# Mutations in a minibinder against TsaE

The target was the tRNA threonylcarbamoyladenosine biosynthesis protein TsaE.

Target sequence: MSQFLATEADTFELARTYAPLWRAGDLVLLQGPLGVGKTTFVRYVADAMGFEGPVRSPTFTLIQALPTDPPIAHVDLYRLSSAQNIGIEDYRATHLVIVEWPERAPELLEEEGAWLLRFSFVEGGRSVDVSRIGVAE

Starting binder sequence: MGPAEQEARKEELALRFGEALARVRLAAGDRRSEDELKRRGYNLFLRDYADVVEGYGGDVDRALAYLAPIVERLEAVARQ

Backbone model:
Amino acid sequence: MSQFLATEADTFELARTYAPLWRAGDLVLLQGPLGVGKTTFVRYVADAMGFEGPVRSPTFTLIQALPTDPPIAHVDLYRLSSAQNIGIEDYRATHLVIVEWPERAPELLEEEGAWLLRFSFVEGGRSVDVSRIGVAE
Amino acid sequence: MGPAEQEARKEELALRFGEALARVRLAAGDRRSEDELKRRGYNLFLRDYADVVEGYGGDVDRALAYLAPIVERLEAVARQ
Repeated sequence: MSQFLATEADTFELARTYAPLWRAGDLVLLQGPLGVGKTTFVRYVADAMGFEGPVRSPTFTLIQALPTDPPIAHVDLYRLSSAQNIGIEDYRATHLVIVEWPERAPELLEEEGAWLLRFSFVEGGRSVDVSRIGVAE
Repeated sequence: MGPAEQEARKEELALRFGEALARVRLAAGDRRSEDELKRRGYNLFLRDYADVVEGYGGDVDRALAYLAPIVERLEAVARQ
């Protein structure tokens, strides 16, 4: 399902639409070019789940826990070098796992039931396509 | 709570989290040893702890109060 996002308010509304559907154990994959709004979306999801503090992409640390309900493990794989096991599966029992740059760990894009949000720049704003991996439409 | 008590509580929760995570992972078919998985869970908790403390502006008591129920929930999952 593709949707136009004219402003950050639209990104906030997107987060409010999807955050209630997500639980600990769910995997949410965010694709899109640098600066398109992936981290802004995570900040708005965290806000919807009870965290008002700053959210920055954990580009250098790769994983950041956010004190939300459910707890979020925010993962940024932009700088992931060669196939290191960063242990995303260890968070799945207790955290909603949200991953930026999932193409750096392509096996994530094969996980059935994972949510996939593809952000892109378009004239006048952004576009997002929301789908579930391996789930028939 | 004071600094020594805070440190003891953090250590207790980290060890409990590691134990519970290892049980959950082994039940899910993880092939790593129990000791390796306990160590991974312990370190995961310490990373979460640091992030949560920072997220609460350095408020260790609040961070521990937030994390304790999460450990308890993982322990409950591990018993299933």

Nothing here was measured in the laboratory; all structures and binding effects are computational predictions.

1. Once R25K was introduced, the starting design became a tighter binder in the prediction. On the binder's first helix, Arg25 had formed a salt bridge with target Asp90. Lys25 kept that bridge and also lay against the aspartate, while binder Leu21 lost its contact there. The slimmer lysine may have fitted this acidic site more closely. This mutant became the template, meaning the best design so far, on which further mutations were made.

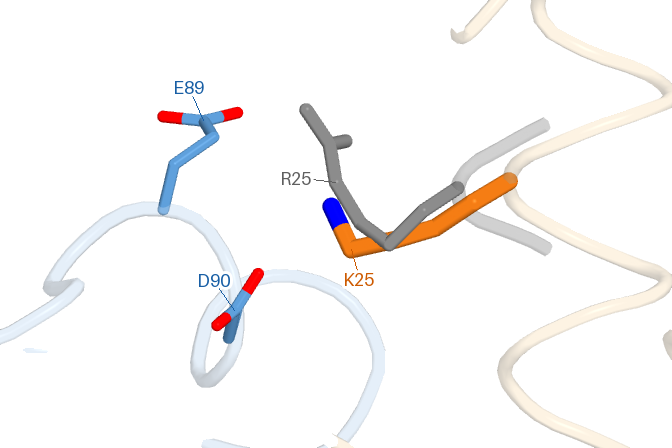
R25K is shown near target Glu89 and Asp90, with the old side chain gray, the new one orange and target residues blue. Throughout, dashed lines are the polar contacts of just the one model drawn; some don't hold up in repeat predictions, and the text doesn't count them.

2. D48P rendered the binder less potent in predicted binding than the template. On the second helix, Asp48 had touched target Ala65 and hydrogen-bonded to target His95. Proline kept Ala65 and reached target Tyr91, but the hydrogen bond disappeared, as did the template's salt bridge from binder Arg32 to target Asp90. Lacking a backbone NH, proline may also have strained the helix.

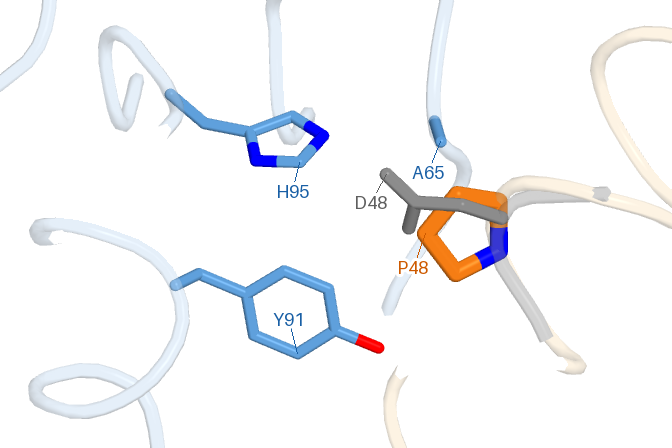
D48P is shown with target Ala65, Tyr91 and His95.

3. Against the template, D48E was predicted to give a poorer binder. Glutamate preserved the contact with target Ala65 and the hydrogen bond to His95, but its extra length seemed to shift the surroundings. Binder Phe17 left target Thr94, and binder Arg32 lost its bridge to Asp90. New contacts from binder Leu21 and Tyr66 to target Asp90 and Pro71, respectively, apparently did not compensate.

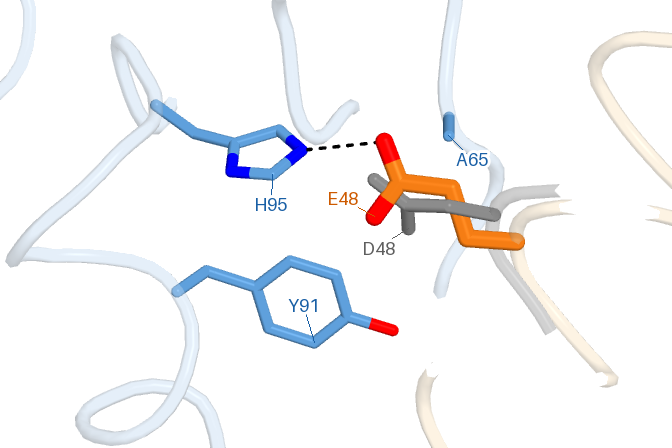
D48E appears beside target Ala65, Tyr91 and His95.

4. Once D51Y was introduced, predicted binding became far weaker. Asp51, on the binder's second helix, had rested against target Gln64 and Ala65 and hydrogen-bonded to the Ala65 backbone. With tyrosine, the binder could not be placed reliably. A bulky ring probably could not substitute for a short polar group so close to the target's strand.

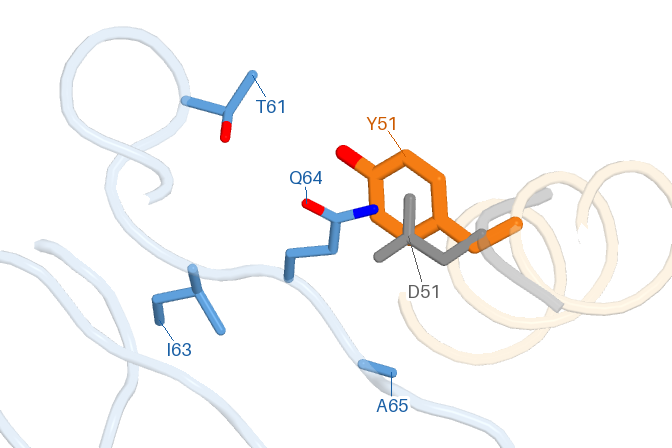
D51Y is drawn with target Thr61, Ile63, Gln64 and Ala65.

5. Y66F rendered the binder far less potent in modelled binding. On the third helix, Tyr66 had lain against target Pro67 and Thr68 and hydrogen-bonded to the Thr68 backbone. The mutant gave no dependable complex. Since phenylalanine lacks only the hydroxyl, that hydrogen bond was probably an important anchor on the target loop.

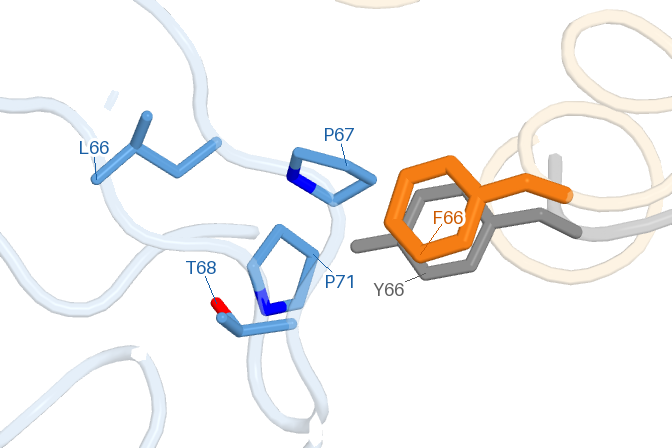
Y66F is shown with target Leu66, Pro67, Thr68 and Pro71.

6. Against the template, D51Q with Y56F was predicted to give a far poorer binder. Gln51 hydrogen-bonded to the backbone of target Ile63 and Ala65 but no longer packed against Ala65. Phe56, on the second helix, kept the tyrosine's contact with target Pro67, while binder Arg32 lost its bridge to Asp90. Neither mutation was isolated, but added hydrogen bonding was evidently no guarantee of improvement.

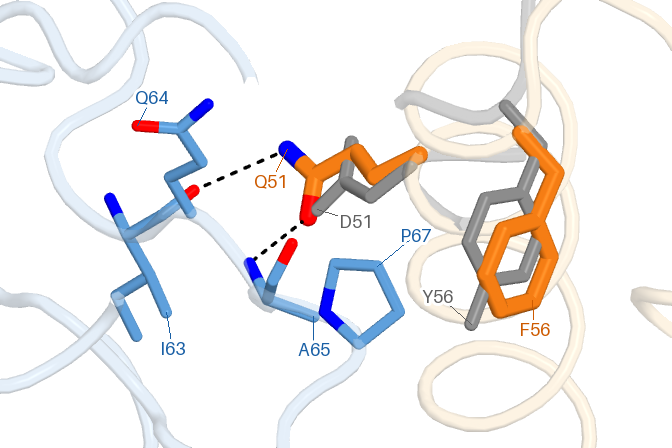
D51Q and Y56F appear with target Ile63, Gln64, Ala65 and Pro67.

7. Once R32N and D51Q were introduced, the design became a far weaker binder by prediction. In a binder loop, neutral Asn32 gave up the arginine's salt bridge to target Asp90 and found no lasting partner. Gln51 again bonded to the backbone of target Ile63 and Ala65. Its presence in both this mutant and the previous one made glutamine a suspect, although the lost charge could also have mattered.

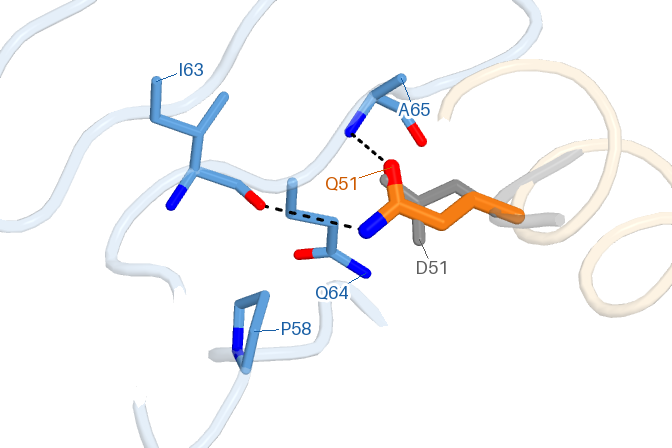
D51Q is shown with target Pro58, Ile63, Gln64 and Ala65.

8. Y66S rendered the binder far less potent in computed binding, and no trustworthy arrangement of the complex emerged. Serine retained a hydroxyl, but was probably too short to deliver it to the backbone of target Thr68. It also offered no ring to cover target Pro67.

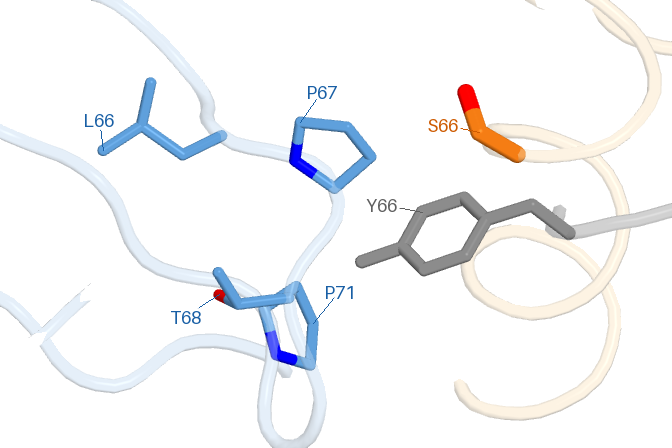
Y66S is drawn beside target Leu66, Pro67, Thr68 and Pro71.

9. Relative to the template, R47L was predicted to leave the design a poorer binder. At this position on the second helix, both arginine and leucine only grazed target Tyr91, so the contacts did not explain the decline.

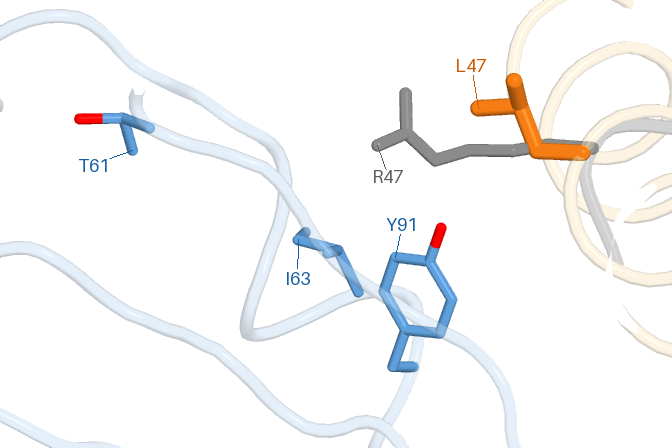
R47L appears with target Thr61, Ile63 and Tyr91.

10. Once Y66H was introduced, expected binding became far weaker, and the binder's placement was uncertain. Histidine is aromatic and can form hydrogen bonds, but its smaller ring probably could not both cover target Pro67 and reach the Thr68 backbone as tyrosine had.

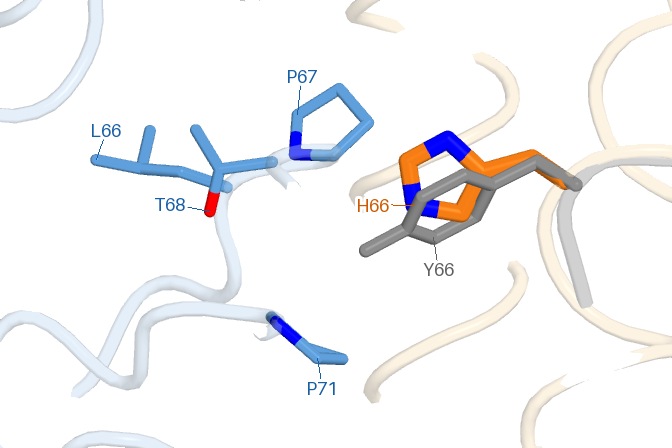
Y66H is laid onto the earlier design's pose beside target Leu66, Pro67, Thr68 and Pro71.

11. Together, D51Q and Y66H rendered the binder far less potent in predicted binding. Both replaced residues that had hydrogen-bonded to the target backbone, at Ala65 and Thr68, and the model was too uncertain to show new contacts. Y66H alone had already caused a large decline, so this mutant said little about glutamine.

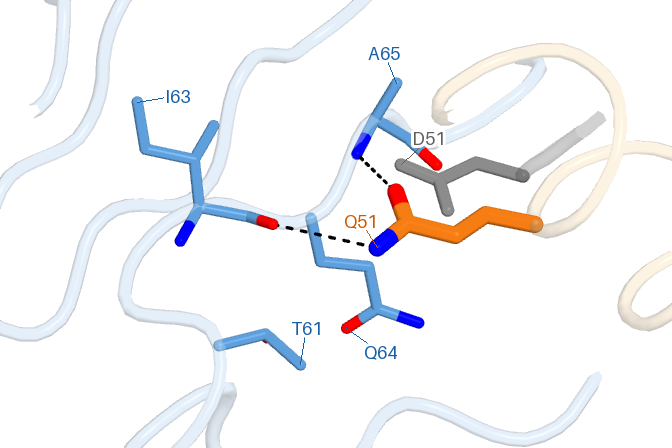
D51Q is drawn near target Thr61, Ile63, Gln64 and Ala65.

12. Against the template, L44R was predicted to leave binding about unchanged. On the second helix, Leu44 had nestled against target Asp90 and Tyr91, whereas arginine touched only Tyr91. Binder Arg32 and Arg40 lost their bridges to Asp90, and binder Phe17 left target Thr94. In return, binder Leu21 met Asp90, and binder Asp48 gained packing and a hydrogen bond with Tyr91. These changes may have cancelled out, and the template kept Leu44.

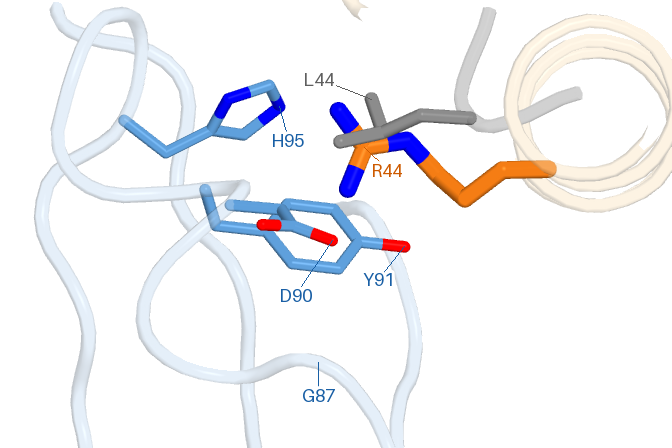
L44R is shown among target Gly87, Asp90, Tyr91 and His95.

13. Once V77K was introduced, the design became a far tighter binder in the prediction. Val77, near the end of the third helix, had made no lasting contact, and lysine only brushed target Ala93. So light a touch did not explain so large a gain. Lysine generally suits an exposed helix better than β-branched valine does, which may have helped. V77K joined R25K in the template.

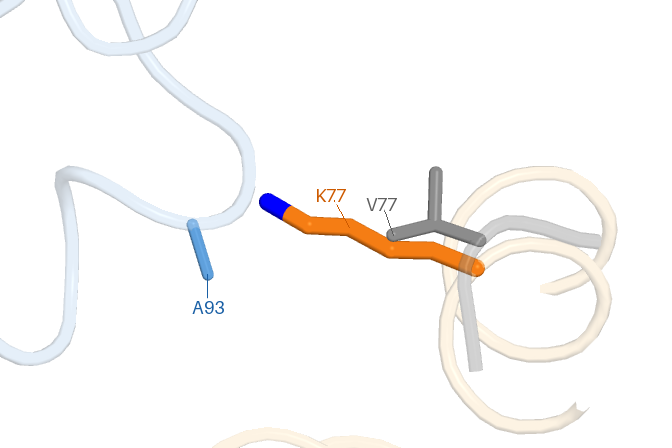
V77K appears near target Ala93.

14. L44W rendered the binder far less potent in modelled binding than the new template. Leucine had fitted against target Asp90 and Tyr91, but tryptophan yielded no reliable complex. Because flexible arginine had been tolerated here, the rigid bulk of the indole ring was a plausible cause.

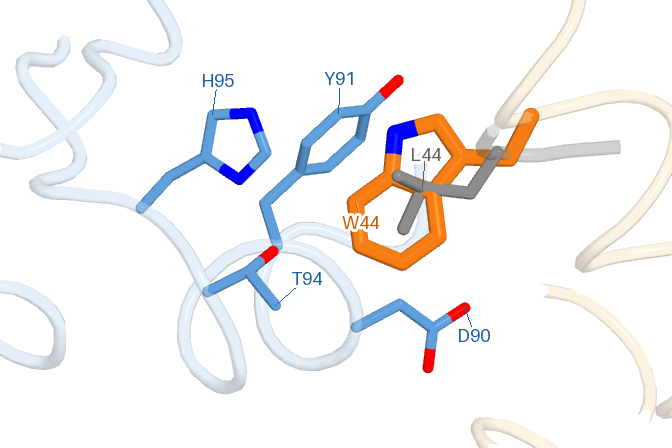
L44W is drawn with target Asp90, Tyr91, Thr94 and His95.

15. Against the template, D35P with D48I was predicted to give a better binder. Ile48 exchanged the aspartate's hydrogen bond for packing across target Ala65, Tyr91 and His95, and binder Lys25 gained packing against target Asp90. A methyl group and aromatic rings could well favor a nonpolar partner, provided it did not disturb the helix as Pro48 may have. Binder position 35 had no steady contact before or after, but lay at the start of the second helix, where proline is often comfortable. The contributions could not be separated, and both mutations entered the template.

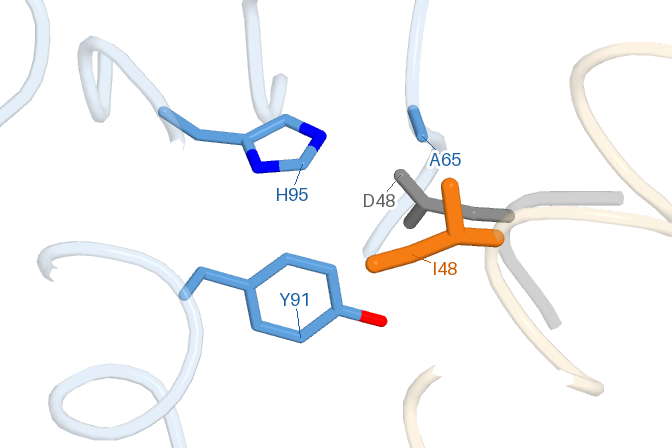
D48I is shown with target Ala65, Tyr91 and His95.

16. Once Y56L and K77F were introduced, predicted binding became neither appreciably tighter nor weaker. Leu56 still touched target Pro67, although binder Val52 no longer did, and Phe77 lost the lysine's faint contact with target Ala93. Unless the mutations offset each other, neither the tyrosine ring nor the lysine charge was essential, hinting that the earlier gain at position 77 came from removing valine. The template was retained.

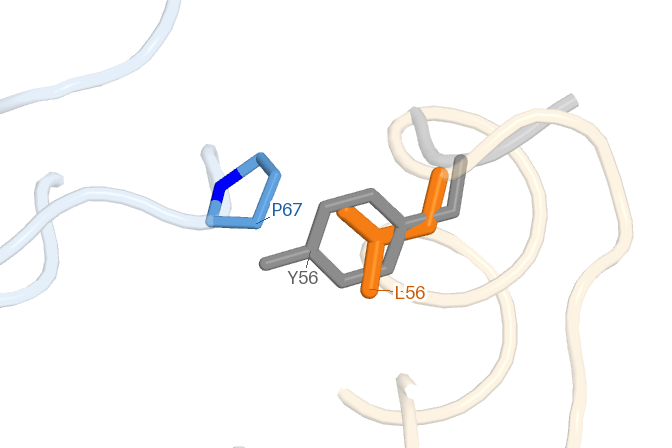
Y56L appears beside target Pro67.

17. D51E rendered the binder far less potent in computed binding. Like aspartate, glutamate lay against target Gln64 and Ala65 and hydrogen-bonded to the Ala65 backbone, so the contacts alone offered no explanation. With charge unchanged, the extra methylene probably spoiled the spacing to the strand, which would also fit the results with similarly long glutamine.

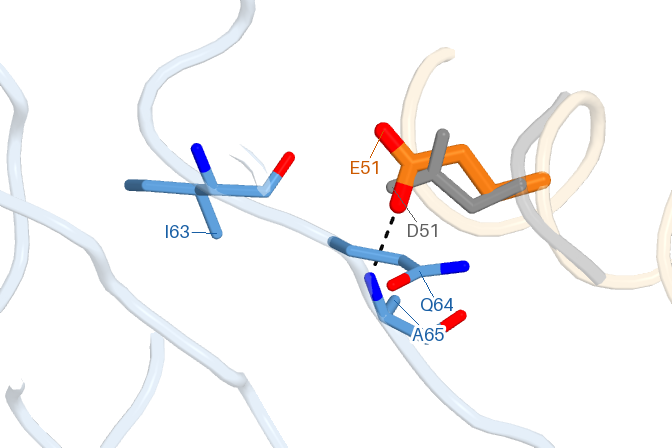
D51E is drawn with target Ile63, Gln64 and Ala65.

18. Compared with the template, L21G with Y66R was predicted to give a far poorer binder, whose position on the target was unresolved. Arginine removed the ring and hydroxyl that had engaged target Pro67 and Thr68. Glycine removed a leucine that had skimmed target Asp90 and Ala93, and may have loosened the first helix. Earlier Tyr66 mutants made Y66R a likely contributor, though it was not tested alone.

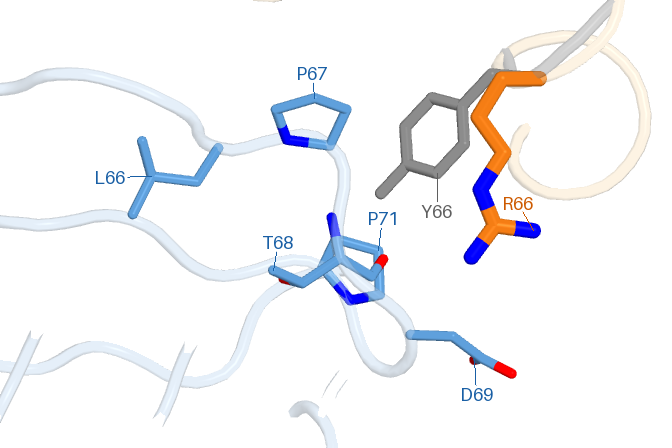
Y66R is laid onto the earlier design's pose near target Leu66, Pro67, Thr68, Asp69 and Pro71.

19. Once D51N and Y56L were introduced, the design was expected to bind about as tightly as the template. Asn51 reproduced the aspartate's packing against target Gln64 and Ala65 and its backbone hydrogen bond. Leu56 again touched target Pro67 while binder Val52 lost that contact. Asparagine is neutral and close to aspartate in size, suggesting that length mattered more than charge at position 51. Neither mutation was carried forward.

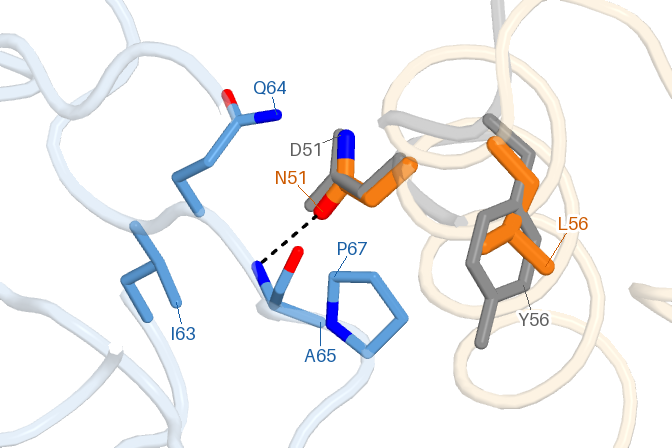
D51N and Y56L are shown with target Ile63, Gln64, Ala65 and Pro67.

The best design overall was mutant 15, carrying R25K, D35P, D48I and V77K. It was predicted to bind far better than the starting design, with a confidently modelled interface.

Final binder sequence: MGPAEQEARKEELALRFGEALARVKLAAGDRRSEPELKRRGYNLFLRIYADVVEGYGGDVDRALAYLAPIVERLEAKARQ

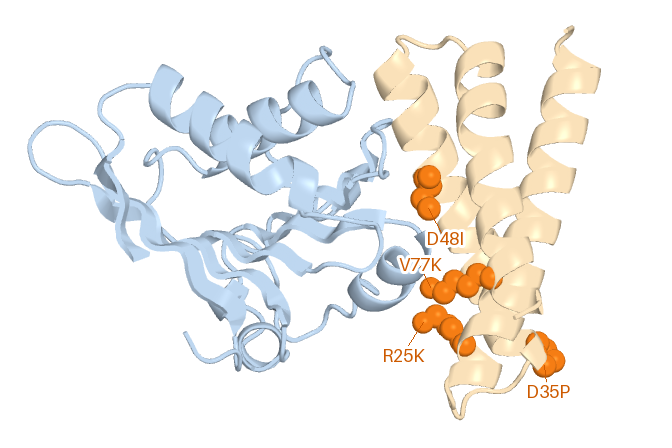
The whole final complex is shown with the target pale blue, the binder pale orange and side chains that differ from the start as orange spheres.

Against this target, the predictions favored precisely placed hydrogen bonds to its backbone. Binder position 51 was best served by a short polar side chain, aspartate or apparently asparagine, facing target Ala65. Position 66 favored tyrosine, with its ring on target Pro67 and its hydroxyl within reach of Thr68.

Around these anchors, the favored design used mostly nonpolar packing. Binder Leu44 and Ile48 met target Tyr91, binder Val52 and Tyr56 met target Pro67, and binder Phe17, Ile70 and Leu74 gathered at target Thr94. Leucine also appeared acceptable at position 56. Positive side chains at binder positions 25 and 40 paired with target Asp90, with lysine preferred to arginine at 25, and lysine was much preferred to valine at the peripheral position 77. In the binder, the predictions disfavored replacing Tyr66, lengthening residue 51, and placing tryptophan at 44, leucine at 47, or proline or glutamate at 48.